Side-chain replacements in a minibinder designed against SdpR

The target is the transcriptional repressor SdpR from Actinomycetes, possibly a single domain of it.

Target sequence: MDGARAIADPVRREILALVRTSPLPAGTIAAHFSISRPAVSKHLRVLIECGVVEATSAGRQRIYSLRTEPLVDVAAYLERLLSPSLAMHLDALETEVARARRERRAEPASVSIIEGESA

Starting minibinder: QSIYDYLKEGAKNAGYSDEMADTIAERAKTSPFAAAEGMVMVFDDNVDIPEKLLKAGKEVLEEYKKSPHADPELKKEYIEHMEELIKEHEEAKQ

Folding the sequences together gives this model.
């Protein structure tokens, strides 16, 4: 899993947190770490290979941005691994929302990440 | 035009402030390692390296390879990264 490789290393996780806030050049990213500049650049190359970071141009400057698509599969896997009952709870909540809407006078449902019926 | 002039201009093109570009160029004069640091900063952060700066980077690499260094693991990391950067930018010109 490319997303799993991306987040396996604590330096890489911290890099992702930095670029989540805004796109950044490598020099700005490296300033947050005590490891060598080549070591930070190597982590950035791994993140690009994994598809979770994209290098683009701002003029002649290279900047690094977060790409979350490869992390979706990791998040889904972790959700299933950590709690089969969490997935079952979300399904049960969707069922309860659908039932409440049919009985009219729907009270505000709890926040649901997965939509049953939309109003 | 010296290697240090090319590093200064490269740093400006990479988005470093004028003050930081001056610092990179001035530090590069103090040792082969400081020049290697400056080369890496400039080459990492530029999408396009002019041919003359690429040649200067190769000279910095060869001087750094020859110089003694108290931290051989760090020297190895820099040399490997510098070689990778040169290859990357050479391929981008084809």
């Amino acid at each position: 899993m490319d997303g799993a490789r991306a987040i396996a290393d604590p330096v890489r996780r911290e890099i992702l947190a930095l670029v989540r806030t805004s796109p950044l050049p490598a020099g700005t990213i490296a300033a947050h770490f005590s490891i060598s500049r080549p070591a930070v650049s190597k982590h950035l190359r791994v993140l690009i290979e994994c598809g979770v970071v994209e290098a683009t141009s701002a003029g002649r400057q290279r900047i690094y941005s977060l790409r979350t698509e490869p992390l979706v599969d990791v998040a889904a896997y972790l959700e299933r691994l950590l709690s089969p009952s969490l997935a079952m709870h979300l399904d049960a909540l969707e069922t309860e929302v659908a039932r409440a809407r049919r009985e009219r006078r729907a009270e505000p449902a709890s926040v649901s990440i997965i939509e049953g019926e939309s109003a | 035009q010296s290697i240090y002039d090319y590093l200064k201009e490269g740093a400006k093109n990479a988005g470093y402030s004028d003050e930081m570009a001056d610092t990179i160029a001035e530090r590069a004069k103090t040792s082969p390692f400081a020049a290697a640091e400056g080369m890496v900063m400039v080459f990492d952060d530029n999408v396009d390296i002019p041919e003359k700066l690429l040649k200067a980077g190769k000279e910095v690499l060869e001087e750094y390879k020859k110089s003694p260094h108290a931290d051989p693991e760090l020297k190895k990391e820099y040399i490997e990264h510098m070689e990778e950067l040169i290859k990357e930018h050479e391929e981008a010109k084809q």

All structures and effects described here are computational predictions, and none has been confirmed by experiment.

The starting design serves as the first template, and replacing three of its residues, G15F/V40M/E77I, is predicted to weaken binding. Binder E77, on helix 5, hydrogen bonds to target S36, while G15 and V40 only graze target Q61 and R37. An isoleucine side chain cannot make that bond, but the variant has no reliably modelled complex, and any of the three replacements could be responsible.

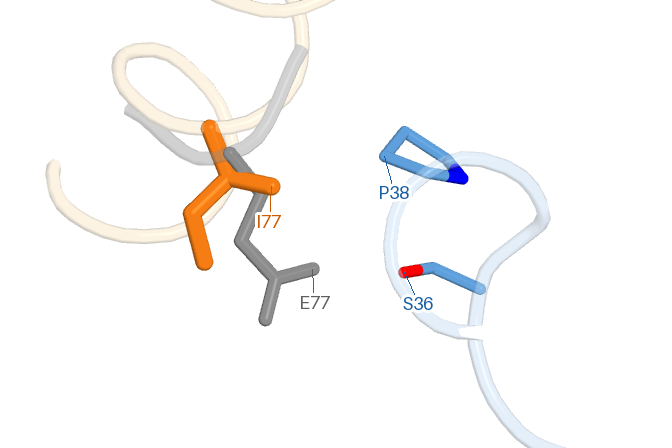
E77I beside target S36 and P38, with the old side chain in gray, the new one in orange and target residues in blue. Dashes in these pictures mark polar contacts in a single prediction; the text goes by what most predictions agree on, which may be fewer bonds.

For M41L, on binder helix 3, the predicted effect is negative. Leucine rests against target R37 as methionine does, but binder A14 loses its backbone hydrogen bond to target Q61. The shorter, branched side chain may seat the binder a little differently.

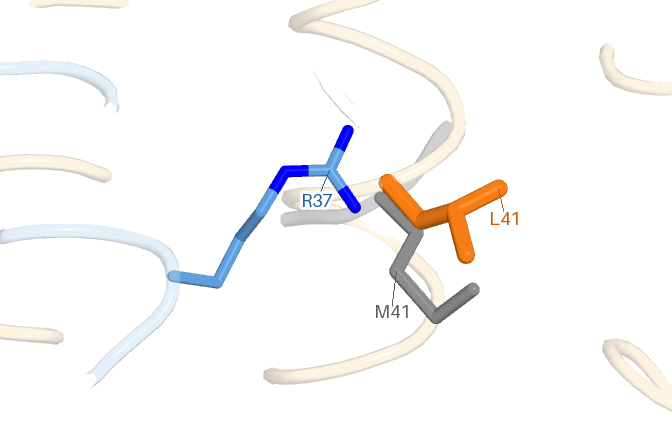
M41L next to target R37.

D45V, at the end of helix 3, is predicted to weaken binding greatly. Binder D45 forms a salt bridge with target R37, hydrogen bonds to the backbone of target A26 and pairs its main chain with that of target R62. With valine, the binder cannot be placed with confidence, probably because a nonpolar side chain reproduces neither interaction of the carboxylate.

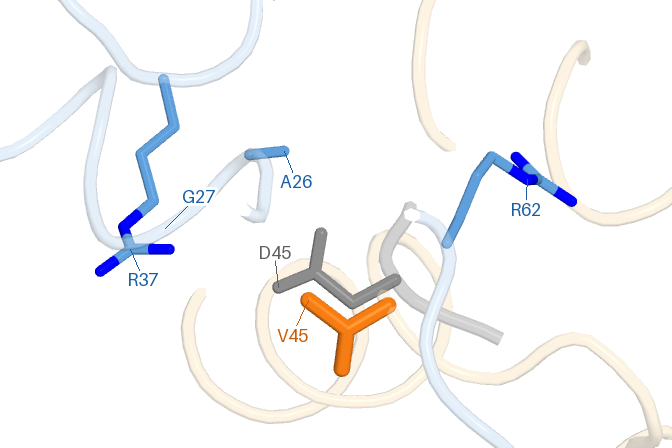
D45V among target A26, G27, R37 and R62.

The variant A14N/L74N/H89Q has a strongly negative predicted effect. In the template, the backbone of A14 hydrogen bonds to target Q61, whereas L74 and H89 make marginal contact with target S36 and R62. No dependable complex emerges. Asparagine is a poor helix former, so placing it in two helices may disturb the binder itself.

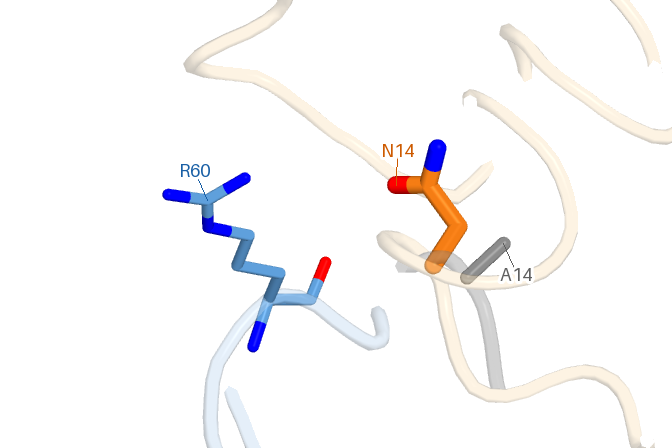
A14N near target R60, with the variant laid onto the template's pose.

N13D, on helix 1, is predicted to strengthen binding, and this variant becomes the template. The binder's asparagine already lies against target R60. Aspartate has almost the same shape, keeps that contact and adds a salt bridge to the arginine, which plausibly accounts for the gain in this background.

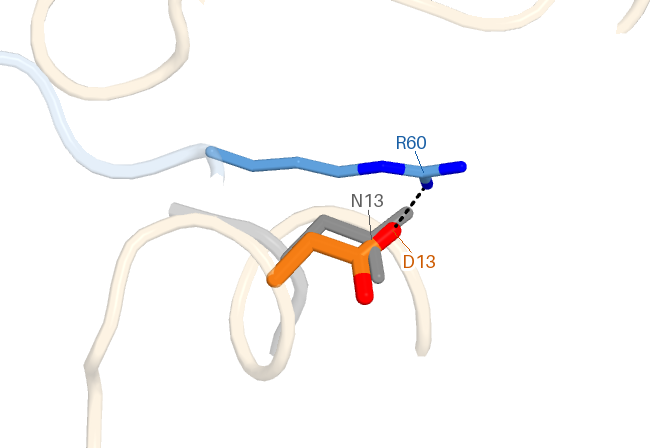
N13D beside target R60.

Lengthening an acidic side chain on helix 3, D44E, has a positive predicted effect and is carried forward. Glutamate retains the salt bridge to target R37, the hydrogen bond to target S41 and the backbone hydrogen bond to target R62, and it also touches target A26. Elsewhere, binder V40 and E77 settle against target R37 and P38, respectively. The extra methylene may let the carboxylate reach its partners more comfortably.

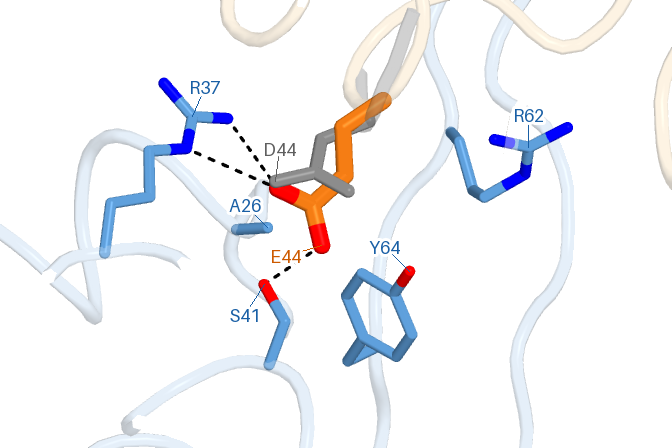
D44E among target A26, R37, S41, R62 and Y64.

With D45Q/V47I/E88D, binding is predicted to weaken sharply. Binder Q45 keeps hydrogen bonds to the backbones of target G27 and R62 and meets target P25, but loses the salt bridge to R37 and the bond to A26. The binder's I47 preserves the contacts of valine with target S57, R60 and R62, and its D88 still pairs with target R45. The missing charge at binder position 45 is the likeliest cause, in keeping with D45V, although it is not isolated here.

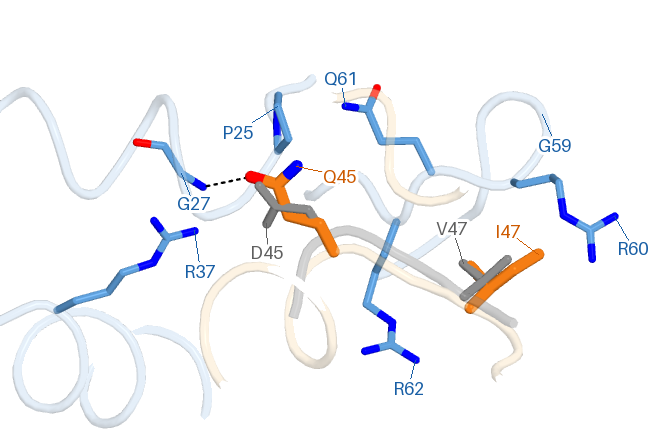
D45Q and V47I with target P25, G27, R37 and the segment from G59 to R62.

K66N/H69D/H81D is predicted to strengthen binding, and all three replacements enter the template. On helix 5, binder H81 lies against target P38 and S41 and hydrogen bonds to S41 and R45. Aspartate keeps the P38 contact, gives up S41 and forms a salt bridge with R45. Binder D45 also loses its bond to target G27, and binder E77 its contact with P38. The new charge pair is an attractive explanation, since binder positions 66 and 69 have no persistent target contact, but they too make the binder more negative opposite an arginine-rich surface and may contribute.

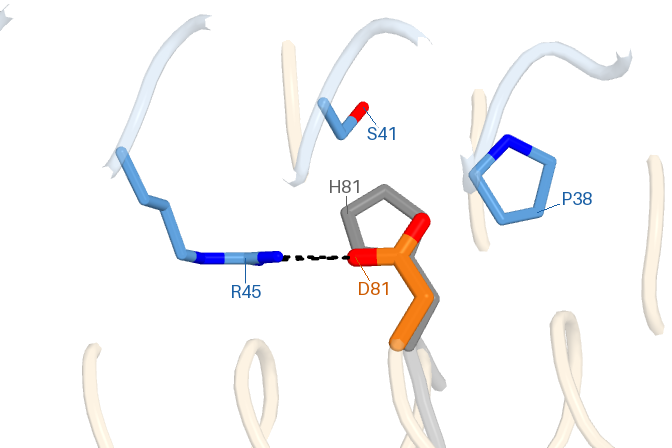
H81D beside target P38, S41 and R45.

The predicted effect of K52E/M82F/K93N, on helices 4 and 5, is negative. None of these binder positions is in steady contact with the target before or after replacement. Binder E77 regains target P38 while binder V40 leaves target R37, an exchange that does not explain the result.

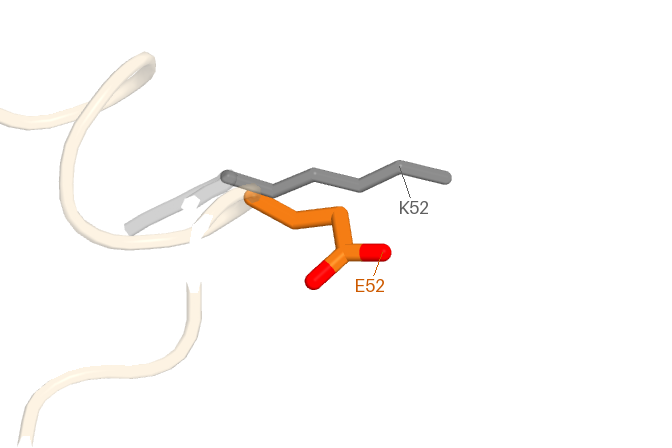
K52E on the binder, with no target residue close enough to be drawn.

I49V/E77A/E88K is predicted to weaken binding severely, and the variant cannot be reliably positioned on the target. Alanine removes the group through which binder E77 bonds to target S36, and lysine puts a positive charge where binder E88 pairs with target R45. The binder's loop residue I49 has no regular partner on the target. Repulsion from R45 is plausible but cannot be separated from the other changes.

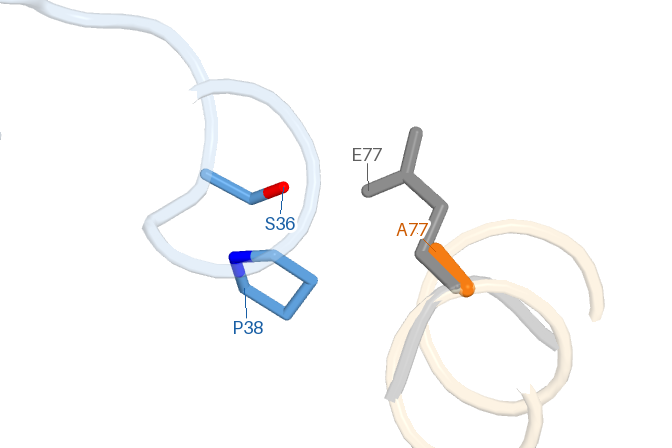
E77A near target S36 and P38, with the variant superimposed on the template's pose.

A single replacement on helix 5, Y78R, has a strongly negative predicted effect. The binder's tyrosine sits against target P38, and aromatic rings generally make good partners for proline. Arginine, which yields no trustworthy complex, probably sacrifices that fit while bringing positive charge close to target R37.

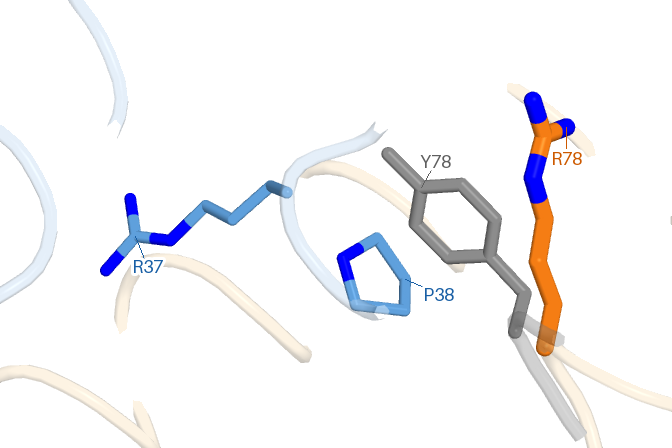
Y78R near target R37 and P38, with the variant laid onto the template's pose.

M41F/Y78N/D81P is predicted to weaken binding substantially. Binder F41 touches target G27 as well as R37, N78 stays against target P38 and bonds to S36, and binder F33 and E37 join the interface. However, binder P81 cannot keep the salt bridge to target R45, and binder E77 loses its bond to S36. The new contacts apparently fail to offset some combination of the lost charge, the lost aromatic ring at position 78 and a proline within helix 5.

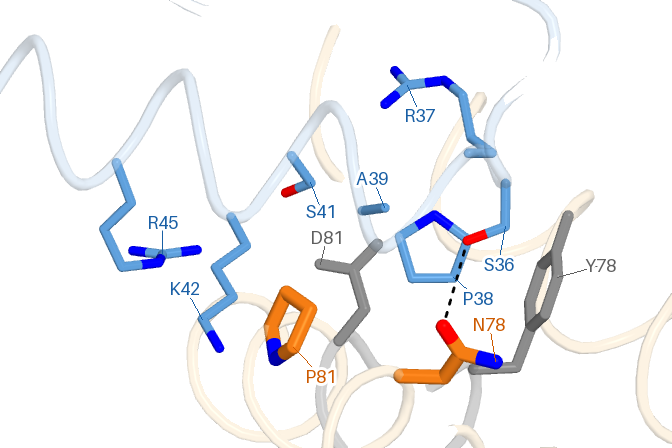
D81P and Y78N facing target residues that include S36, P38, S41 and R45.

For A14N/Y16Q/E44Q, the predicted effect is negative. Binder Q44 keeps most contacts of the glutamate, but its link to target R37 changes from a salt bridge to a hydrogen bond. Binder N14 loses the backbone bond to target Q61, and Q16 loses the hydrogen bond that the template's Y16 makes to R37. Other contacts shift too, with binder Y6 taking over from D13 in lying against target R60. Poorer engagement of R37 is a reasonable reading, though no single replacement can be blamed.

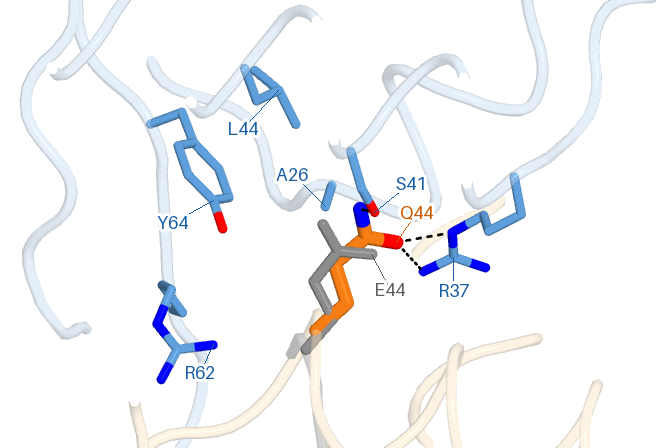
E44Q among target A26, R37, S41 and R62.

The reversion D13N is predicted to leave binding essentially unchanged, so the template keeps D13. Asparagine remains against target R60 without forming the salt bridge. Because N13D is favorable in the starting design, the value of this bridge seems to depend on the background, perhaps mattering less once other parts of the interface have changed.

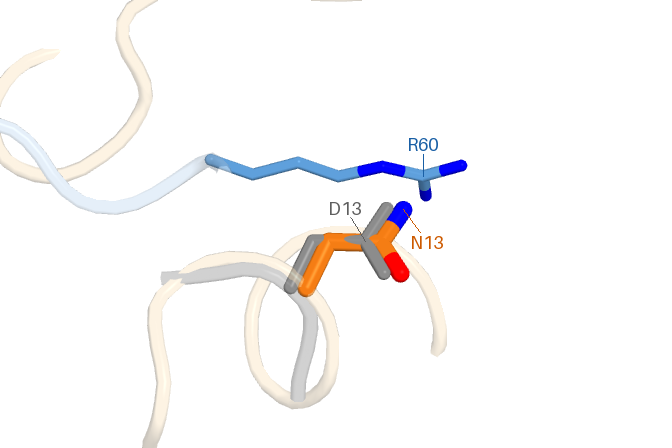
D13N beside target R60.

E44F/D48P/L85E has a large negative predicted effect, with no well-defined bound arrangement. Phenylalanine cannot reproduce the polar bonds from binder E44 to target R37 and S41. Binder D48 and L85 only brush target R60 and R45, but proline constrains the loop and glutamate replaces a hydrophobic helix residue, so either could add to the damage.

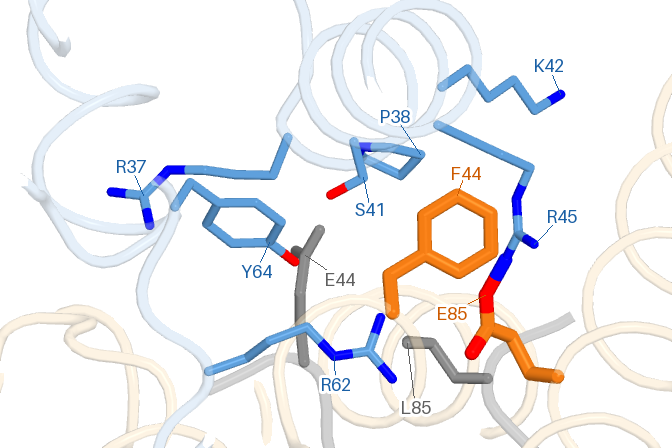
E44F and L85E with target residues including R37, S41, R45 and R62.

Binding is predicted to weaken greatly with D13F/V40I/F43W, for which no convincing complex is obtained. In the template, D13 pairs with target R60, V40 rests against target R37, and F43 is at the edge of contact with target R62. Since D13N is tolerated, the lost salt bridge is unlikely to be the whole cause, and added bulk at one or more of these positions may be to blame.

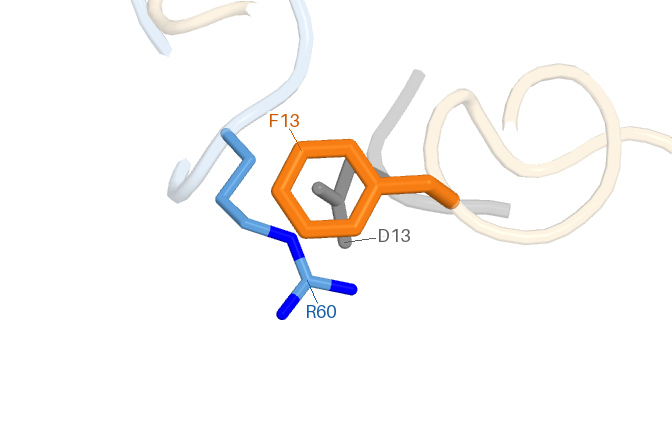
D13F next to target R60.

Returning to aspartate on helix 3, E44D, is predicted to weaken binding by a wide margin. The shorter binder residue makes the same kinds of contact with target A26, R37, S41 and R62, so the contacts alone do not account for the loss. Together with D44E, the result suggests that the reach of the carboxylate matters even when its partners stay the same.

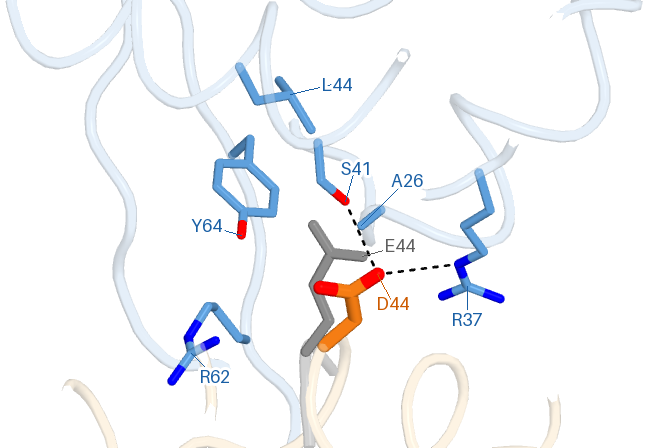
E44D among target A26, R37, S41 and R62.

The variant G15A/F43K/V47T has a strongly negative predicted effect, and its placement on the target is uncertain. Binder V47, in the loop after helix 3, nestles against target S57, R60 and R62 and shares a main-chain hydrogen bond with R60. Threonine makes this position more polar, lysine introduces a positive charge near target R62, and alanine may restrict the binder loop near target Q61. These possibilities cannot be told apart.

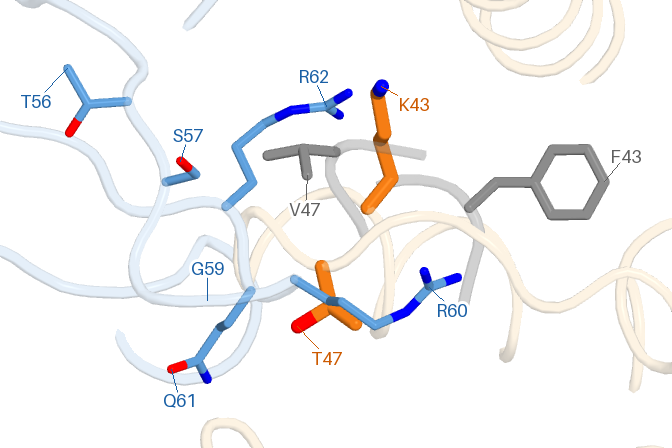
V47T and F43K near target S57, R60 and R62, with the variant superimposed on the template's pose.

A11L/M82F/E84W is predicted to strengthen binding and becomes the template. Of these binder positions, only 84 is in steady contact with the target, where tryptophan lies against R45 as glutamate does. Binder E77 gains contact with target P38, while binder V40, N46 and E88 lose their respective links to target R37, R62 and R45. An indole ring offers arginine a broad surface and possibly a cation–π interaction, but L11 and F82 might also help by adjusting the binder's internal packing. M82F also occurs in an unfavorable variant, and its own effect is unresolved.

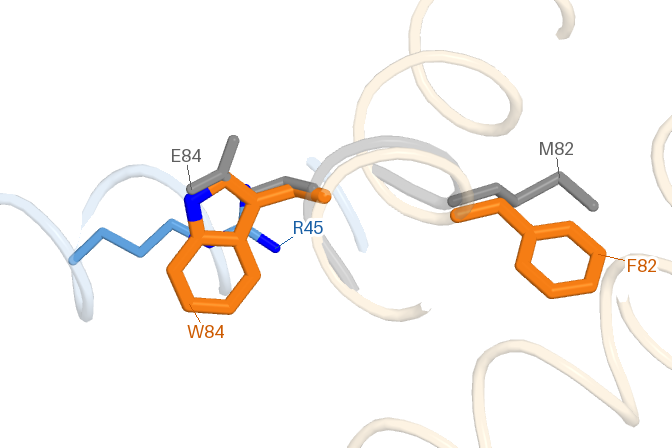
E84W and M82F with target R45.

This template is the best design overall, with a confidently modelled interface and predicted binding far stronger than that of the start. It carries A11L/N13D/D44E/K66N/H69D/H81D/M82F/E84W.

Final minibinder: QSIYDYLKEGLKDAGYSDEMADTIAERAKTSPFAAAEGMVMVFEDNVDIPEKLLKAGKEVLEEYKNSPDADPELKKEYIEDFEWLIKEHEEAKQ

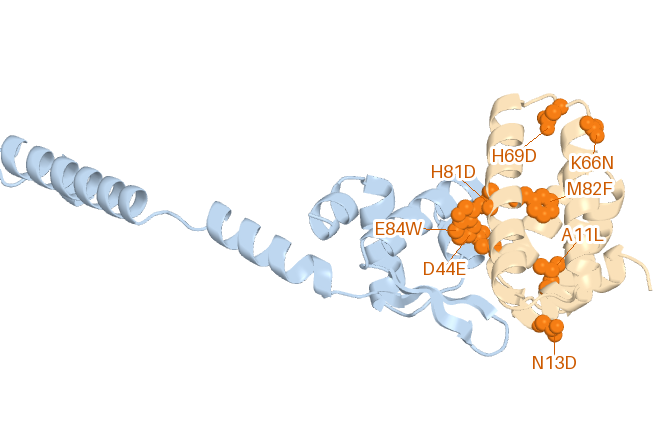
The whole final complex, with the target in pale blue, the binder in pale orange and side chains that differ from the start as orange spheres.

The predictions favor a binder that meets the arginines of SdpR with well-placed acidic side chains. The clearest preferences lie at the end of binder helix 3, where glutamate at 44 and aspartate at 45 both pair with target R37 and make backbone hydrogen bonds to target R62. Single replacements also support methionine over leucine at binder position 41, against R37, and tyrosine over arginine at 78, against target P38. Binder V47 fits against target S57, R60 and R62, and binder A14, Y16 and E77 supply hydrogen bonds, although these four are altered only in combination with others.

Around this center, the favored design meets target R45 with aspartate at 81 and tryptophan at 84, each adopted as part of a group. Binder D13 and D48 form salt bridges with target R60, and binder E80 with target K42, though the charge at 13 appears dispensable. The predictions argue against shortening binder E44 or removing the charge of D45. Less directly, they also disfavor neutralizing E44, placing lysine or arginine opposite the target's arginines, adding bulk along the contact face of helix 3 and putting proline into helix 5.